The target was the plasmid stabilization system protein ParE from Gammaproteobacteria, or possibly one domain of it: MRLKFTHESFNDLVRLREFIAEKNPSAAEKYARKLMSTIQNLIINPELGKILDEKPDVRELVAGNYIVRYSLRGDIIYILKVWHGKEYR

The starting binder was a nanobody (VHH), numbered here sequentially along its chain: EVQLVESGGGLVQPGGSLRLSCTASGMTYKNYEMGWYRQAPGNQRELAATIAVFDLTRYADSVKGRFTISRDKNTVYLQMNSLKPEDTAVYYCHLELIVSEFDSINYWGQGTQVTVSS

The site spanned target strands bearing R2, K4, F5, S71, R73, Y78 and L80, the loop residue T6, and helices bearing H7, F10, N11, L13, V14, R17, M36 and Q40. All structures and binding outcomes below were computed, and none was measured. Each round mutated the running best, initially the starting nanobody, and was judged against it.

## Round 1: positions 54 and 98

F54→Y altered a CDR2 ring lying against target F5, F10, L13 and M36, while I98→F replaced a CDR3 contact with target K4. Computed binding fell sharply, and the pair was discarded. No reliable pose emerged to show whether the hydroxyl or the added bulk was responsible.

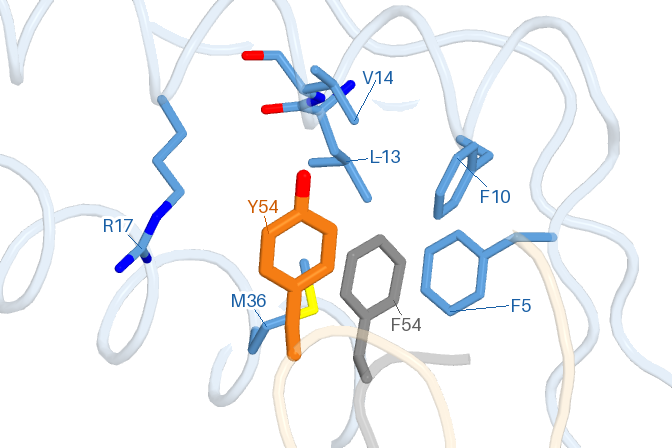
F54→Y near target F5, F10, L13 and M36, with old side chains gray, new ones orange and target residues blue. These views use one predicted model apiece and draw its polar contacts as dashes; the text goes by what most predictions agree on, which may be fewer bonds.

## Round 2: positions 33 and 100

E33→N in CDR1 and S100→V in CDR3 changed residues that only grazed the target, at K4 and at T6 and Y78 respectively. The predicted effect was strongly negative. The pose was uncertain, and such faint contacts did not explain the loss.

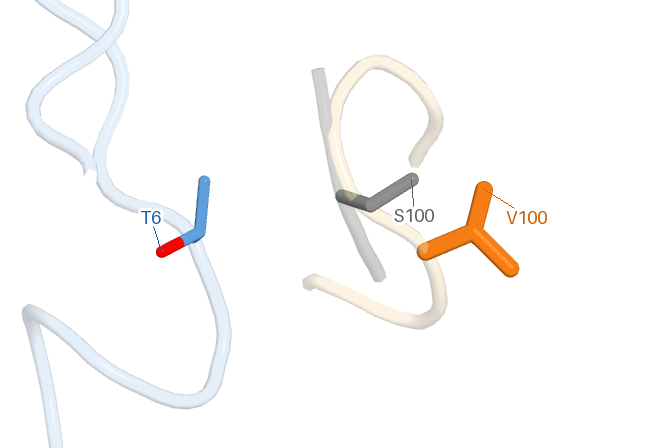
S100→V beside target T6.

## Round 3: positions 31 and 97

N31→D changed a CDR1 residue that hydrogen-bonded to the target F5 backbone and touched H7 and F10; L97→Y changed a CDR3 residue without a steady contact. Computed binding went up, and both were kept. D31 and Y97 each hydrogen-bonded to target H7, while binder I98 gained target F5, T6 and Y78 and took over from V99 the backbone bond to H7. Histidine can donate or accept hydrogen bonds, so polar partners plausibly suited it.

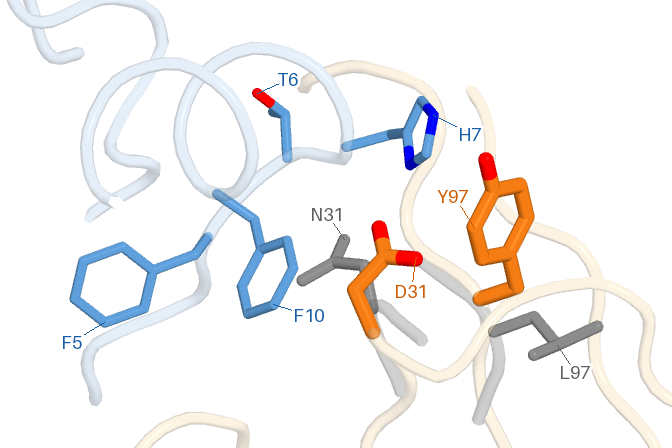
N31→D and L97→Y around target F5, T6, H7 and F10.

## Round 4: positions 50, 54, 58 and 98

T50→I, F54→Y, R58→S and I98→N came together. T50 had brushed target R2, F54 lay on the hydrophobic patch, R58 touched target R2 and the M1 backbone, and I98 covered target K4, F5, T6 and Y78. The predicted effect was negative. Y54 retained its contacts, but N98 packed only on target K4, S58 lost its backbone bond, and Y97 left target H7. Weaker CDR3 packing was one likely cause.

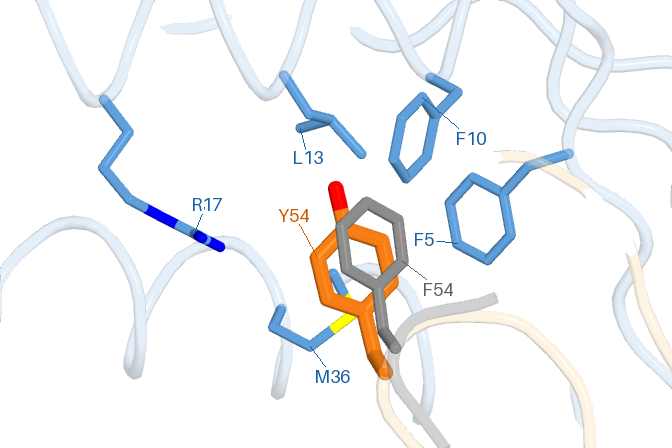
F54→Y among target F5, F10, L13, R17 and M36.

## Round 5: positions 29, 30, 52 and 103

Of the residues changed by Y29→L, K30→D, A52→L and D103→S, only Y29 steadily touched the target, at H7. Computed binding rose, giving a new running best. In CDR2, L52 reached target F5, V53 gained L13, and F54 shifted from F10 toward V14, R17 and A32. Binder D31 also bonded to target N11, and E33 to the F5 backbone. Leucine may have filled space that alanine left empty, though its share was not isolated.

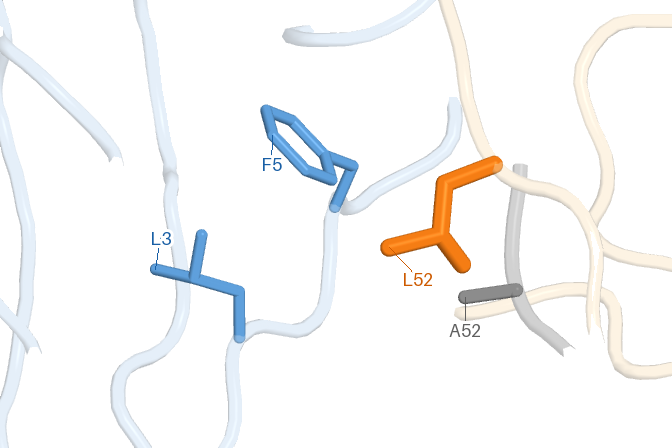
A52→L beside target L3 and F5.

## Round 6: positions 97 and 101

Y97→T removed the ring bonded to target H7, and E101→D shortened a CDR3 residue lying across target S71, R73, Y78 and L80. Computed binding dropped steeply. The shorter side chains may have lacked reach, but there was no dependable pose to confirm this.

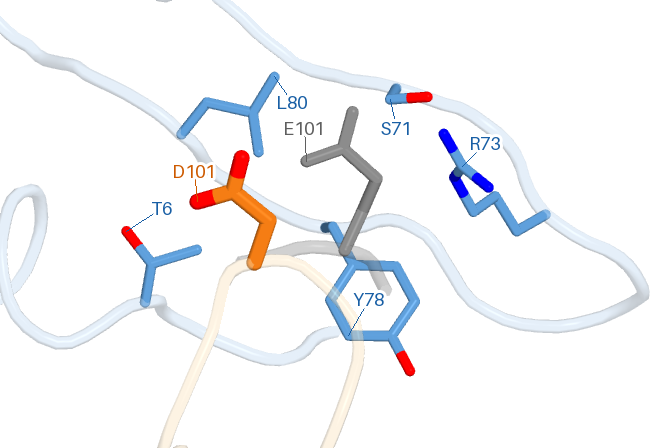
E101→D near target S71, R73, Y78 and L80.

## Round 7: positions 100 and 102

S100→G removed a side chain skimming target T6 and Y78, and F102→Y altered a ring resting on target R73. The predicted effect was large and negative. Y102 spread over target S71, R73, Y78 and L80, but D31 lost its bond to target N11, E33 its bond to the F5 backbone, and V53 its contact with L13. Local gains apparently came at the expense of the other loops.

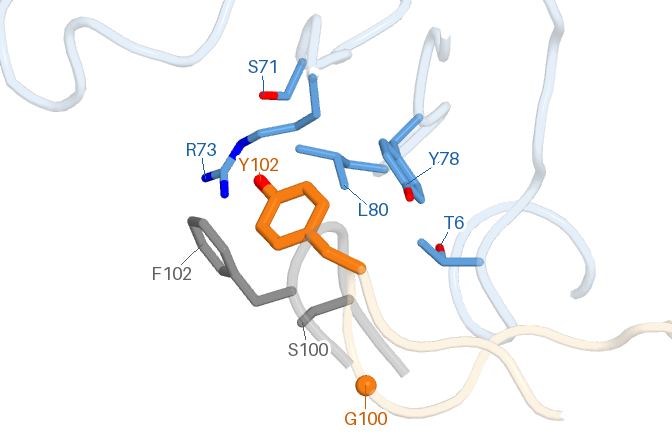
F102→Y and S100→G with target T6, S71, R73, Y78 and L80.

## Round 8: positions 31, 33, 54 and 56

D31→L and E33→D changed hydrogen-bond partners of target H7, N11 and the F5 backbone. F54→W and L56→S changed residues packed on the target helices, L56 against M36 and Q40. Computed binding went far down. W54 reached target L35 and S56 bonded to Q40, but the bonds from positions 31 and 33 vanished, as did that from Y97. Leucine cannot hydrogen-bond through its side chain, which probably contributed.

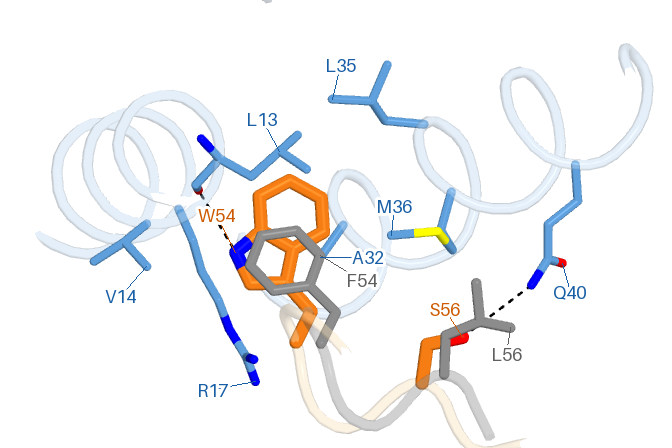
F54→W and L56→S among target L13, R17, L35, M36 and Q40.

## Round 9: positions 31, 56, 58 and 102

D31→N, L56→V, R58→Y and F102→L replaced residues facing target H7 and N11, M36 and Q40, R2, and R73, respectively. Computed binding declined. V56 held its contacts and Y58 removed a positive charge beside target R2, but N31 lost N11 and L102 scarcely reached R73. Those losses may have outweighed any relief from repulsion.

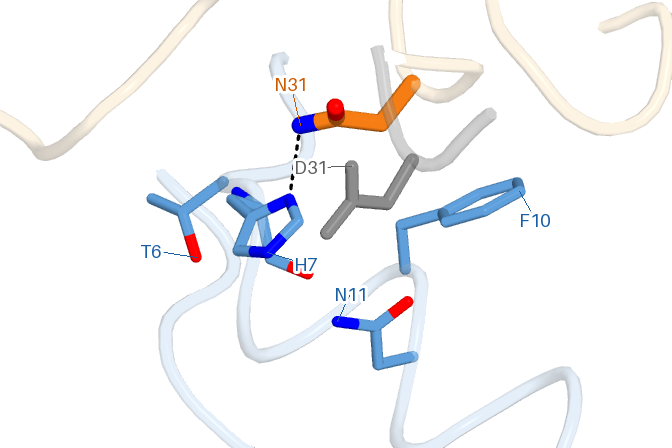
D31→N beside target H7, F10 and N11.

## Round 10: positions 33 and 101

E33→L replaced a partner of the target F5 backbone, and E101→Y the residue spanning target S71, R73, Y78 and L80. A strongly negative effect was predicted, with no trustworthy pose. Removing both acids from beside a basic target surface may have been costly.

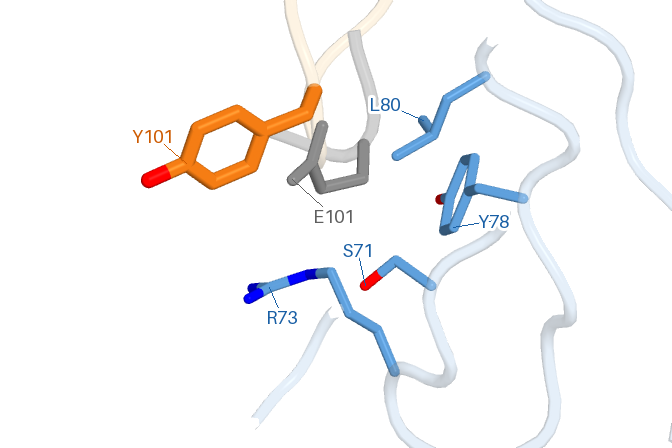
E101→Y overlaid on the earlier pose, near target S71, R73, Y78 and L80.

## Round 11: positions 31, 52, 97 and 98

D31→N and Y97→L altered both side chains bonded to target H7, while L52→N and I98→V altered two that packed on target F5. The predicted effect was negative. Neither N31 nor L97 held H7, N52 only grazed F5, and V98 lost K4 and T6. Undoing the round 3 mutations probably mattered, alongside the thinner packing.

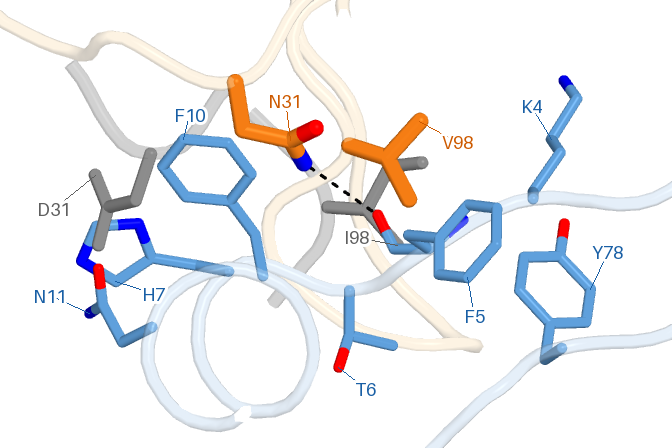
I98→V and D31→N around target K4, F5, T6, H7 and F10.

## Round 12: positions 54, 58, 98 and 102

F54→M, R58→K, I98→L and F102→N changed contacts with the target's L13–M36 patch, R2, the K4–H7 stretch and R73, respectively. Computed binding fell heavily. The model could not place the binder reliably, leaving the cause unresolved.

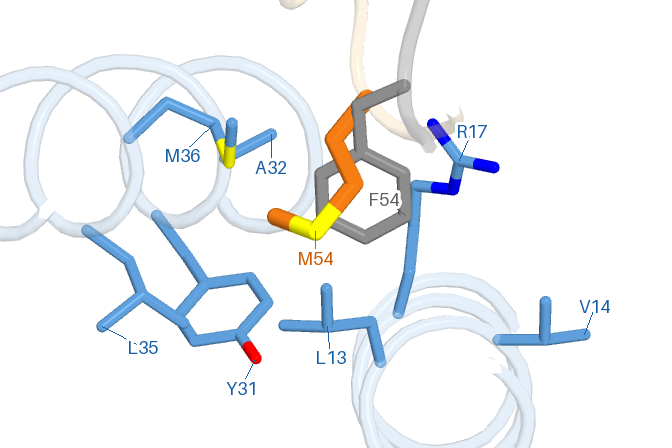
F54→M near target L13, V14, R17 and M36.

## Round 13: positions 33, 54, 56 and 97

E33→D, F54→S, L56→Y and Y97→L replaced partners of the target F5 backbone, the L13–M36 patch, M36 and Q40, and H7, respectively. The predicted effect was severely negative and the pose doubtful. Serine would cover little of the hydrophobic patch, and leucine at 97 had already failed to hold target H7.

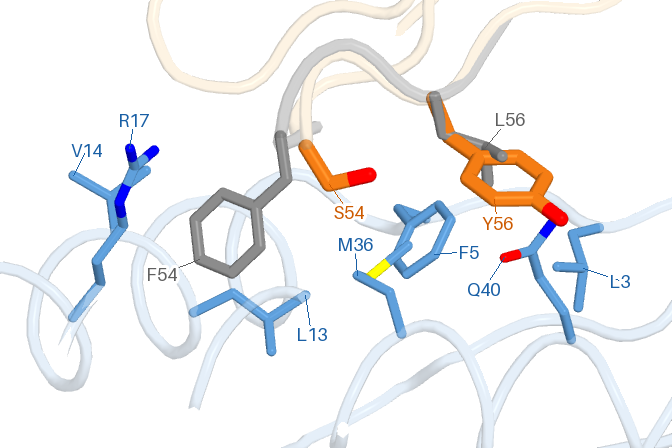
F54→S and L56→Y overlaid on the earlier pose, near target F5, L13, M36 and Q40.

## Round 14: positions 53 and 101

V53→L enlarged a residue on target F5, F10 and L13, and E101→Y changed one that packed around target R73 and bonded to it through the backbone. Computed binding went down markedly. L53 added target M36 and Y101 bonded to target D57, but the backbone bond and F102's contact with R73 disappeared. Glutamate's length and charge may have suited this arginine better.

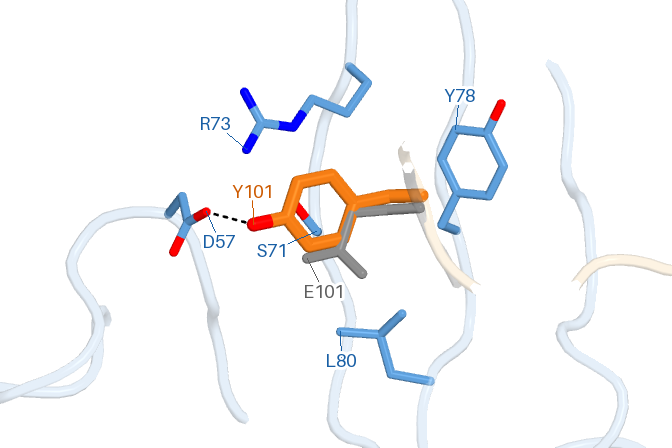
E101→Y with target D57, S71, R73, Y78 and L80.

## Round 15: positions 30, 53, 54 and 98

D30→R changed a residue brushing target F10, V53→T and F54→Y changed two on the hydrophobic patch, and I98→R changed the one over target K4, F5, T6 and Y78. The predicted effect was strongly negative, without a credible pose. Burying hydroxyls and placing arginine beside target K4 were both plausible costs.

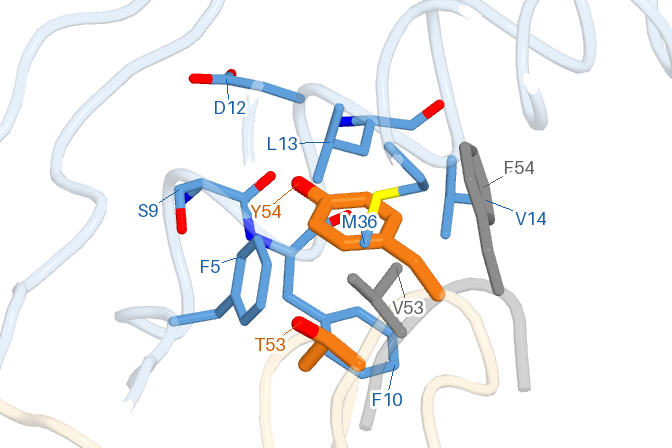
F54→Y and V53→T overlaid on the earlier pose, near target F5, F10, L13 and M36.

## Round 16: positions 28 and 29

T28→I and L29→N changed CDR1 residues with no steady target contact. Computed binding went up, and both were carried forward. Neither new residue engaged the target, and E33 lost its bond to the target F5 backbone, so the contacts did not explain the gain.

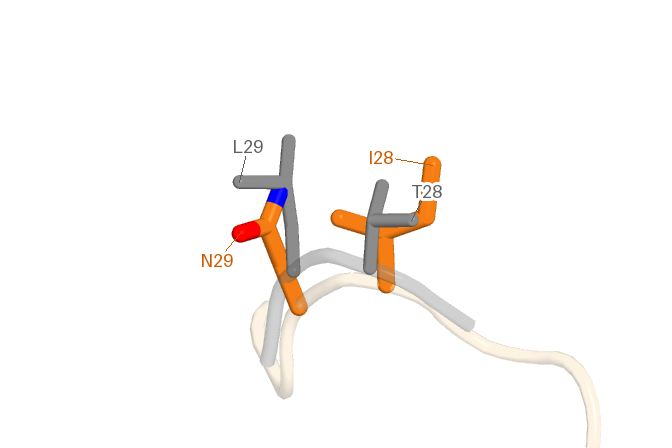
T28→I and L29→N, with no target residue close enough to draw.

## Round 17: positions 96, 97, 101 and 102

E96→D shortened the salt-bridge partner of target K4, Y97→W enlarged the ring on target H7, and E101→D and F102→Q changed the pair at target R73. Computed binding dropped sharply, and no reliable pose was found. Keeping the charges was not enough, perhaps because reach and ring shape mattered too.

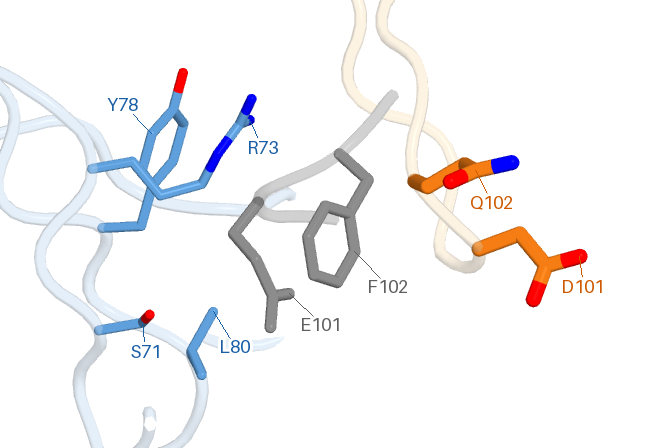
E101→D and F102→Q overlaid on the earlier pose, near target S71, R73, Y78 and L80.

## The resulting design

The overall best came from round 16 and carried T28→I, Y29→N, K30→D, N31→D, A52→L, L97→Y and D103→S. Its interface was modelled confidently, with computed binding far above the start.

Its sequence was: EVQLVESGGGLVQPGGSLRLSCTASGMINDDYEMGWYRQAPGNQRELAATILVFDLTRYADSVKGRFTISRDKNTVYLQMNSLKPEDTAVYYCHLEYIVSEFSSINYWGQGTQVTVSS

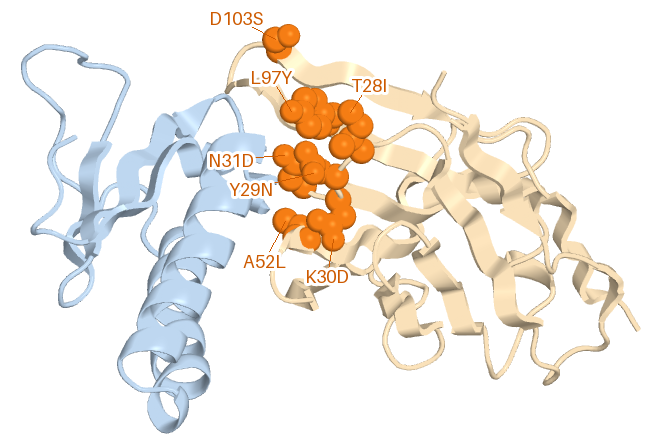
The final complex, with the target pale blue, the binder pale orange and side chains that differ from the start as orange spheres.

Because mutations always came in groups, preferences at single positions remained inferences. The predictions favored polar partners around target H7 and N11, namely aspartate at binder position 31 and tyrosine at 97. They favored hydrophobic CDR2 side chains (L52, V53, F54 and L56) over target F5, F10, L13, V14 and M36. In CDR3, the preferred design used E96 to pair with target K4, I98 to cover F5, T6 and Y78, and E101 and F102 to meet R73.

The predictions disfavored variants that made the hydrophobic positions polar, shortened or removed the glutamates, or gave up the hydrogen bonds around target H7 and N11. New contacts that came at the expense of these were best avoided.